Designing a minibinder against a Chloroflexota 4Fe-4S domain protein

The target is a 4Fe-4S domain-containing protein from Chloroflexota, and the sequence used here may be just one domain of it.

Target sequence: MLIEDYEIELFTPPWNPGGNRFAVRARFATNISKVLPYLNAVLPDAHYVPEMNTLMLKRGSLLIAFHPYEIAITDAPDRQEAERQLKPLIDLVNQTWQNRQEITPRLQSRPRPTHLAIYKLLPRTNCRQCGEATCYIFATKLMLSLKELEQCTPLFEPEYAAQFSALREMLTA

The site is mainly a face of beta strands, bordered by a short helix and loops. The binder is a helical protein of 75 residues.

Starting binder: MDYFEWMKMFFRFQMMRDPKTMSIEDLEKAIKMIEKMIEKFLSKENLDEEERELLEMMLEELERLEREYERRKRQ

The binder's first helix lies across target strand residues such as Met56, Leu63 and Ala65 and reaches the loop bearing Trp15. Its second helix meets the target's Glu51 and Met52, and there are outlying contacts with target residues 144 to 146. All structures and all changes in binding described here come from computation, not experiment. Edits are always to the binder, and each trial is compared with the parent sequence, the best design up to that point.

1. Ala30→Tyr is predicted to be harmful. The alanine, on the binder's second helix, only grazes the target's Met52. Tyrosine makes fuller contact with that methionine, but the binder's Met15 comes away from target Trp15. A large ring here may shift how the binder sits, costing more than the closer contact returns.

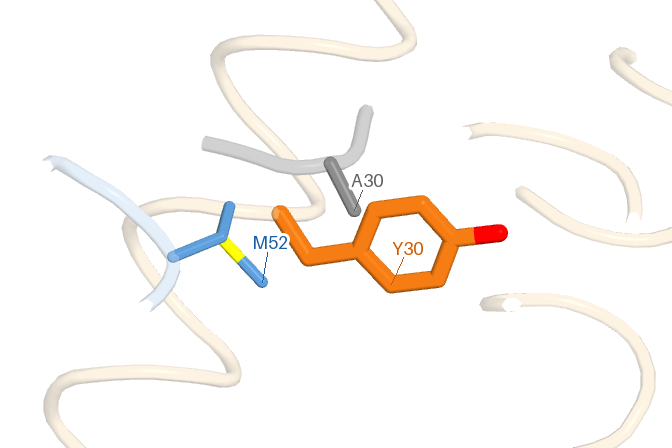
Ala30→Tyr beside target Met52, with the old side chain in gray, the new one in orange and the target in blue. These views use one predicted model apiece and draw its polar contacts as dashes; the discussion ignores those that don't recur across predictions.

2. With Tyr3→Phe + Asp18→Phe, computed binding goes down sharply. In the parent sequence, Tyr3 on the first helix rests against target Leu144, and the loop residue Asp18 just brushes target Arg27. The variant cannot be placed on the target with any confidence, so there are no new contacts to interpret. It gives up a hydroxyl and a negative charge and becomes more hydrophobic, but the blame cannot be assigned to either edit.

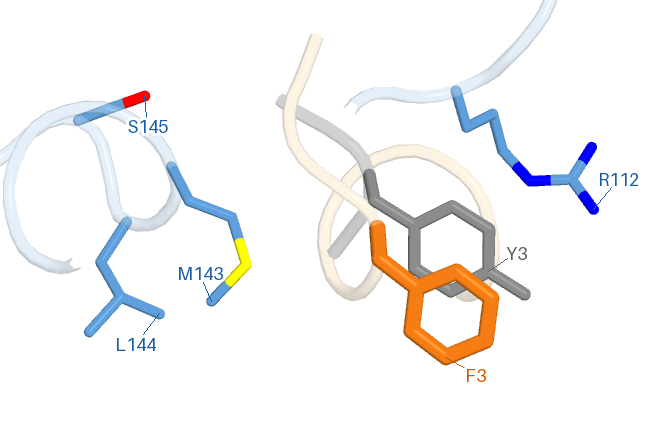
Tyr3→Phe, with target Arg112, Met143, Leu144 and Ser145.

3. Met1→Asp + Ala30→Ile is inferior by the score. Binder Met1 had only glancing contacts with target Lys58 and the target's C-terminus, and aspartate holds none steadily. Ile30 leans on target Met52. Elsewhere, binder Asp2 gains a salt bridge to target Arg112 and binder Met9 reaches target Lys58, while the binder's Tyr3, Phe4 and Met15 lose packing contacts. The Met15 loss echoes trial 1 and hints at a cost of bulk at position 30, though the other edit may contribute.

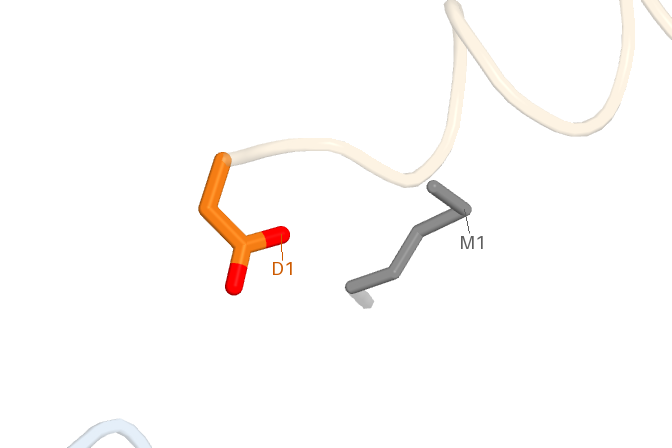
Met1→Asp, with the old binder laid onto the new pose and no target residue near enough to draw.

4. Lys40→Ala + Met57→Val lowers computed binding. Lys40, on the second helix, lay against target Leu144, and Met57, on the third, against target Trp15. Neither shorter replacement keeps a steady hold on the target. Binder Met9 picks up target His47, but binder Tyr3 and Phe4 lose their packing on target Leu144 and Ser145. Shortening both side chains probably gives up surface with too little in exchange.

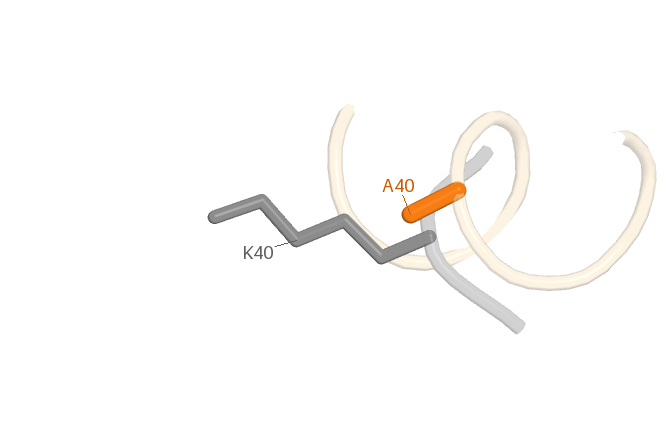
Lys40→Ala, with the old binder superposed on the new pose and no target residue within drawing range.

5. Tyr3→Glu + Met33→Tyr is predicted to be helpful and becomes the parent sequence. Met33, on the second helix, covered target Glu51 and Met52, and tyrosine keeps both while extending to Val49. A flat ring with a polar tip plausibly suits this partly hydrophobic, partly charged edge. Glu3 gives up the contact with target Leu144, and the binder's Phe4, Met15 and Lys44 also lose packing, so those contacts appear dispensable here. Tyr33 offers the visible gain, although the two edits were not separated.

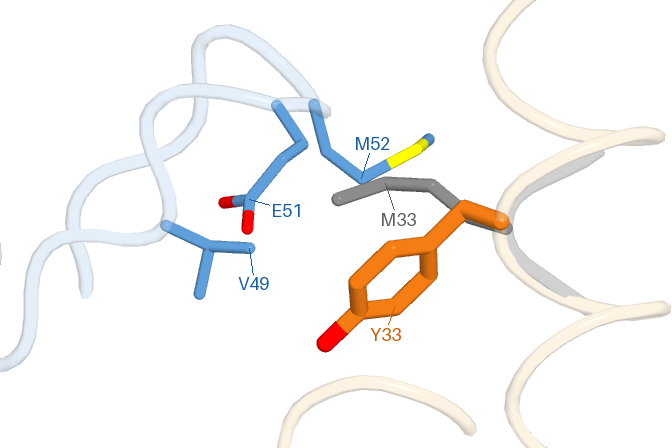
Met33→Tyr with target Val49, Glu51 and Met52, the old binder laid onto the new pose.

6. Phe10→Arg + Met15→Leu is far inferior by the score. Phe10, on the first helix, sat against target Met52, Thr54 and Met56. Arginine hydrogen-bonds to target His47 and touches Val49 and Met56, but leaves Met52 and Thr54, and binder Ala30 loses Met52 as well. Leu15 reaches target Trp15, which Met15 no longer did. The likeliest problem is a charge in a largely nonpolar patch, where one hydrogen bond may not repay the loss of surrounding water, though Leu15 could share the blame.

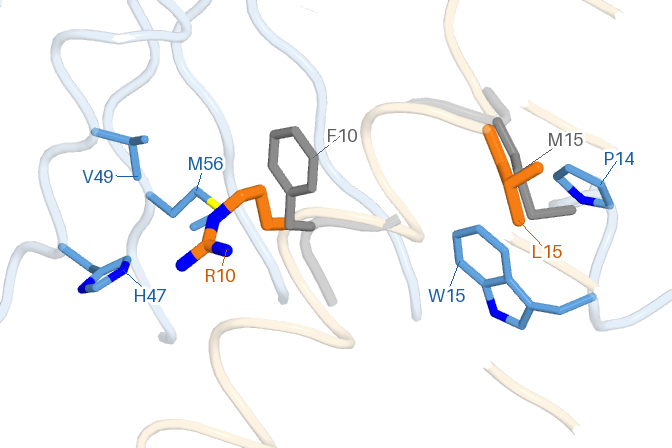
Phe10→Arg + Met15→Leu with target Pro14, Trp15, His47, Val49 and Met56, the old binder superposed on the new pose.

7. Computed binding goes down with Ala30→Val + Tyr33→Asn. Valine touches target Met52, as alanine did. Asn33 stays on target Glu51 and Met52 and hydrogen-bonds to the Glu51 backbone, but no longer reaches Val49. Binder Lys29 also gains hydrogen bonds to target Asn53 and the Pro50 backbone. These polar gains evidently fail to offset the loss of the ring, the branching at position 30, or both.

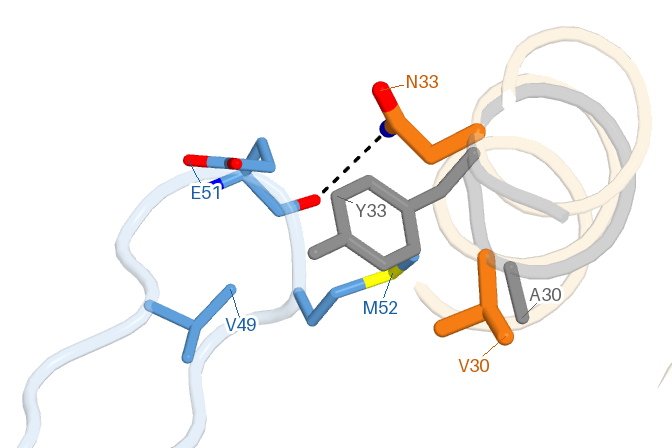
Tyr33→Asn + Ala30→Val, with target Val49, Glu51 and Met52.

8. Phe10→Trp + Lys29→Ile is predicted to be harmful. Tryptophan keeps target Met52 and Met56 but drops Thr54. Ile29 settles on target Met52, where lysine had only skimmed residues 51 to 53. Binder Met15 and Met16 gain contacts with target Trp15 and Ala23, respectively, but binder Tyr33 loses target Val49 and Glu51, and Ala30 loses Met52. The larger ring or the branched isoleucine may be prying the second helix out of position.

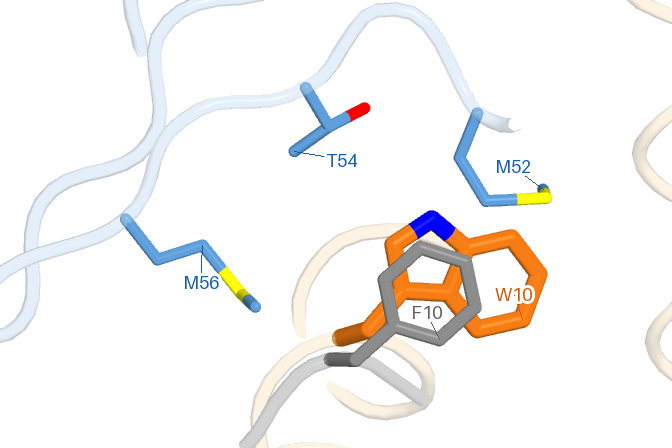
Phe10→Trp, with target Met52, Thr54 and Met56.

9. Arg12→Lys + Glu45→Gly is predicted to be harmless but no improvement, so the parent sequence stays. On the first helix, lysine lies against target Trp15 as arginine did, and forms a salt bridge with target Asp75. Both residues offer a long stem for the ring and a positive tip for the acid, which may explain the tie. Binder position 45 is in a loop and makes no steady target contact either way.

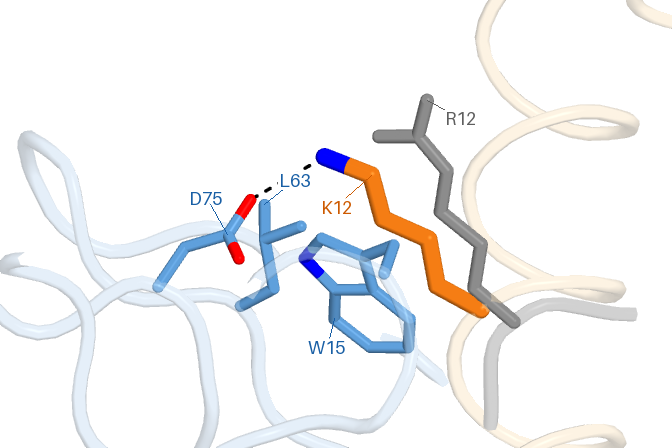
Arg12→Lys, with target Trp15, Leu63 and Asp75.

10. Arg17→Lys leaves computed binding about level and is not kept. This residue, in the loop after the first helix, lies against target His67 as either amino acid. Binder Ala30 slips off target Met52 without evident cost. The arginine's guanidinium group therefore seems unnecessary when another long, basic side chain stands in.

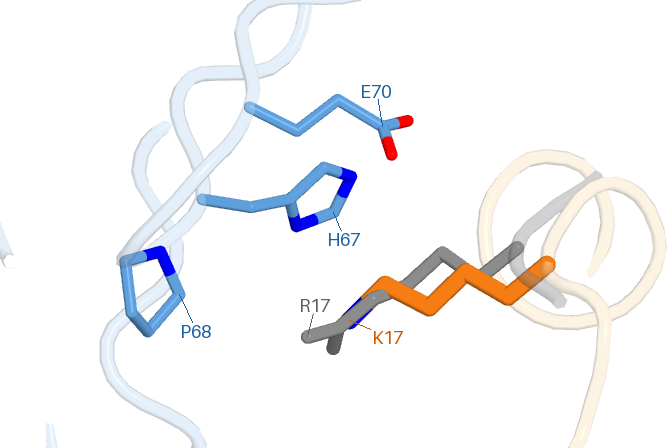
Arg17→Lys, with target His67, Pro68 and Glu70.

11. Ala30→Gln is inferior by the score. Glutamine contacts target Met52 just as alanine does, so the contacts do not explain the drop. Still, aromatic, branched and polar replacements have now all fared worse, with tyrosine and glutamine tested alone. The simplest inference is that this position favors a small side chain.

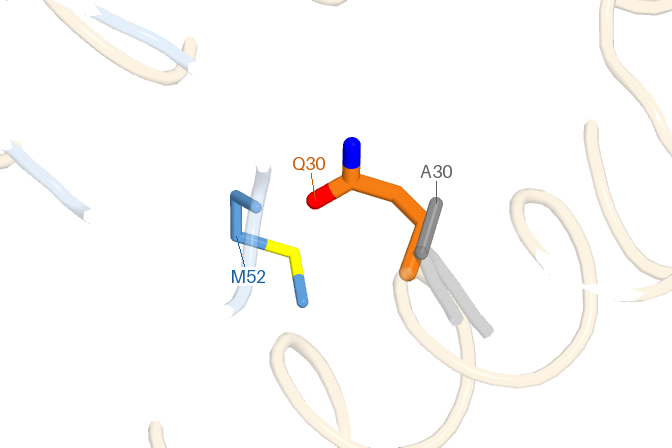
Ala30→Gln beside target Met52.

12. Phe13→Ile + Met16→Phe is predicted to be very harmful. Binder Phe13 spread across the target's strands, touching Met56, Leu63, Ile64, Ala65, Ala72 and Thr74. Isoleucine retains only Met56, Leu63 and Ala65. Phe16 keeps the methionine's contacts with target Phe11, Pro14, Trp15 and Thr74 and its backbone hydrogen bond to Arg25, and adds Pro13 and Ala23. Small alanines on the target's strands probably leave a hollow that a ring at position 13 fills better than isoleucine, though crowding by Phe16 cannot be excluded.

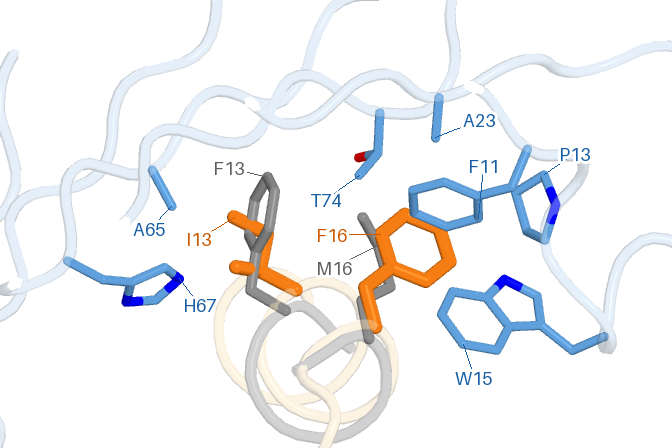
Met16→Phe + Phe13→Ile, with target Phe11, Pro13, Trp15, Ala23, Ala65, His67 and Thr74.

13. Computed binding goes up with Lys29→Arg, which joins the parent sequence. On the second helix, lysine made only slight contact with target Glu51, Met52 and Asn53, whereas arginine lies firmly against Glu51 and Met52. As a single edit, it earns the credit. Its longer reach and flat, positive head probably suit this acidic rim, although no salt bridge is modelled.

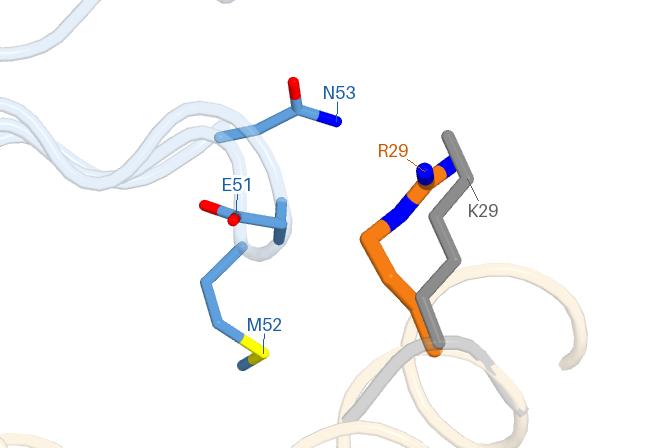
Lys29→Arg, with target Glu51, Met52 and Asn53.

14. Arg17→Thr is predicted to be harmful. Threonine loses target His67 and only grazes Arg25. Binder Phe13 also loses target Met56, while binder Met1 and Trp6 gain contacts with target Lys58 and Arg112, respectively. Since lysine was tolerated here, the position seems to need length, positive charge or both.

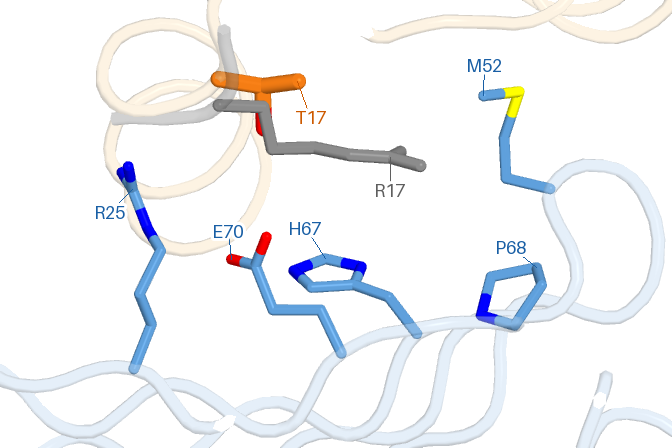
Arg17→Thr, with target Arg25, Met52, His67, Pro68 and Glu70.

15. Phe10→Leu + Asp26→Asn is superior by the score and is carried forward. Phe10 in this parent sequence touched only target Met52 and Met56, while the smaller leucine also reaches Val49 and Thr54. Asp26, on the second helix, hardly met the target, but asparagine hydrogen-bonds to target Asn53. Binder Gln14 gains target Met52 and binder Met1 gains target Lys58, while binder Arg29 trades its packing on target Glu51 and Met52 for a hydrogen bond to the Pro50 backbone. Leucine may let the helices seat more closely, and the neutral amide may help in its own right.

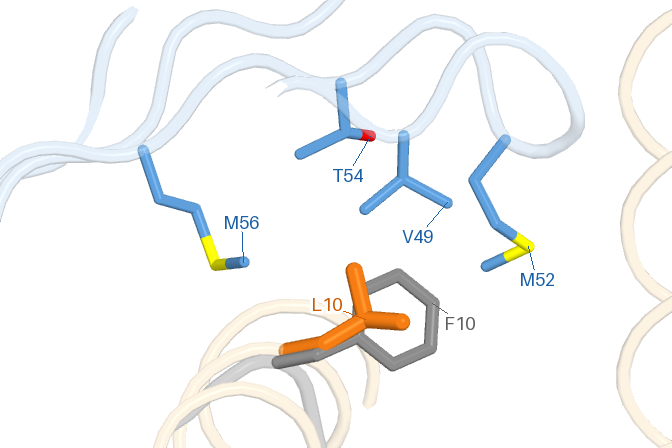
Phe10→Leu, with target Val49, Met52, Thr54 and Met56.

16. With Leu10→Phe + Arg12→Lys, computed binding goes down steeply, and the parent sequence stands. Phenylalanine again touches only target Met52 and Met56. Lys12 preserves both the Trp15 contact and the Asp75 salt bridge that arginine makes with the target in this background. Binder Arg29 returns to target Met52, and the contacts gained by Gln14, Asn26 and Arg29 in trial 15 vanish, even though Asn26 is still present. Because Lys12 was tolerated in trial 9, the ring at position 10 is the likelier cause, perhaps by holding these neighbors away from their partners.

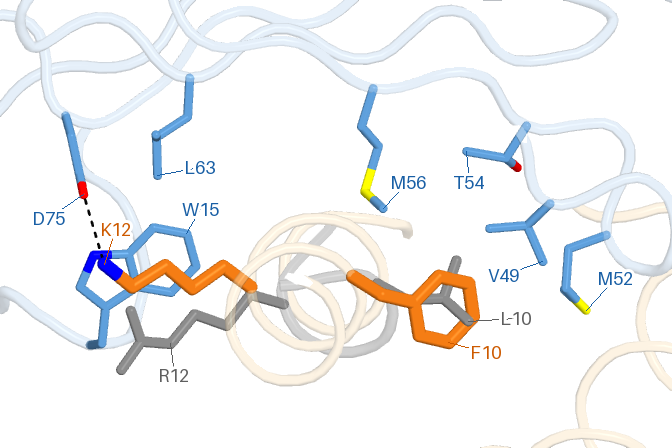
Leu10→Phe + Arg12→Lys, with target Trp15, Val49, Met52, Thr54, Met56, Leu63 and Asp75.

The best design overall is that of trial 15, carrying Tyr3→Glu + Phe10→Leu + Asp26→Asn + Lys29→Arg + Met33→Tyr. It is far superior to the start by the score, and its interface is predicted with confidence.

Final binder: MDEFEWMKMLFRFQMMRDPKTMSIENLERAIKYIEKMIEKFLSKENLDEEERELLEMMLEELERLEREYERRKRQ

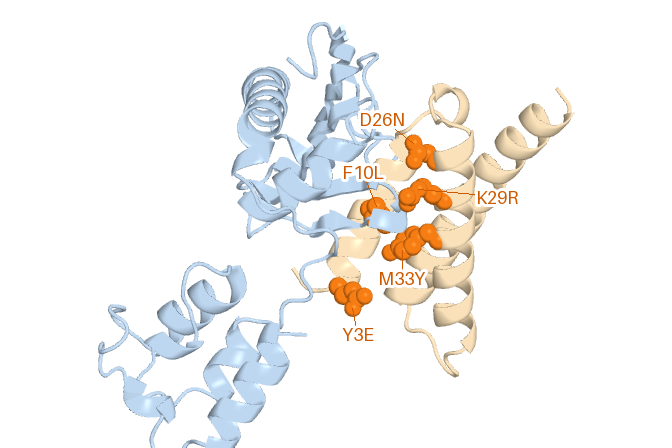
The whole final complex, with the target in pale blue, the binder in pale orange and the side chains that differ from the start as orange spheres.

The predictions favor a hydrophobic first helix fitted to the target's strands. Phenylalanine at binder position 13 covers target Leu63, Ile64, Ala65, Ala72 and Thr74, and a medium aliphatic residue, leucine, at position 10 fits among target Val49, Met52, Thr54 and Met56. Binder Trp6 and Met9, never varied, also cover target Met56, while binder Met16 meets target Phe11, Trp15 and Thr74. At the edges, the predictions favor long basic side chains at position 12, by target Trp15 and Asp75, and at position 17, by target His67.

On the second helix, the favored set is asparagine at 26 for target Asn53, arginine at 29 for the target's Pro50 and Glu51 backbone, alanine at 30 against target Met52, and tyrosine at 33 over target Val49, Glu51 and Met52. The predictions argue against enlarging position 30 or shortening 17 and, on evidence from paired edits, against a charge or an aromatic ring at 10 and removing the rings at 13 and 33. Contacts with target residues 144 to 146 appear expendable, and an added hydrogen bond or salt bridge does not by itself make a better predicted binder.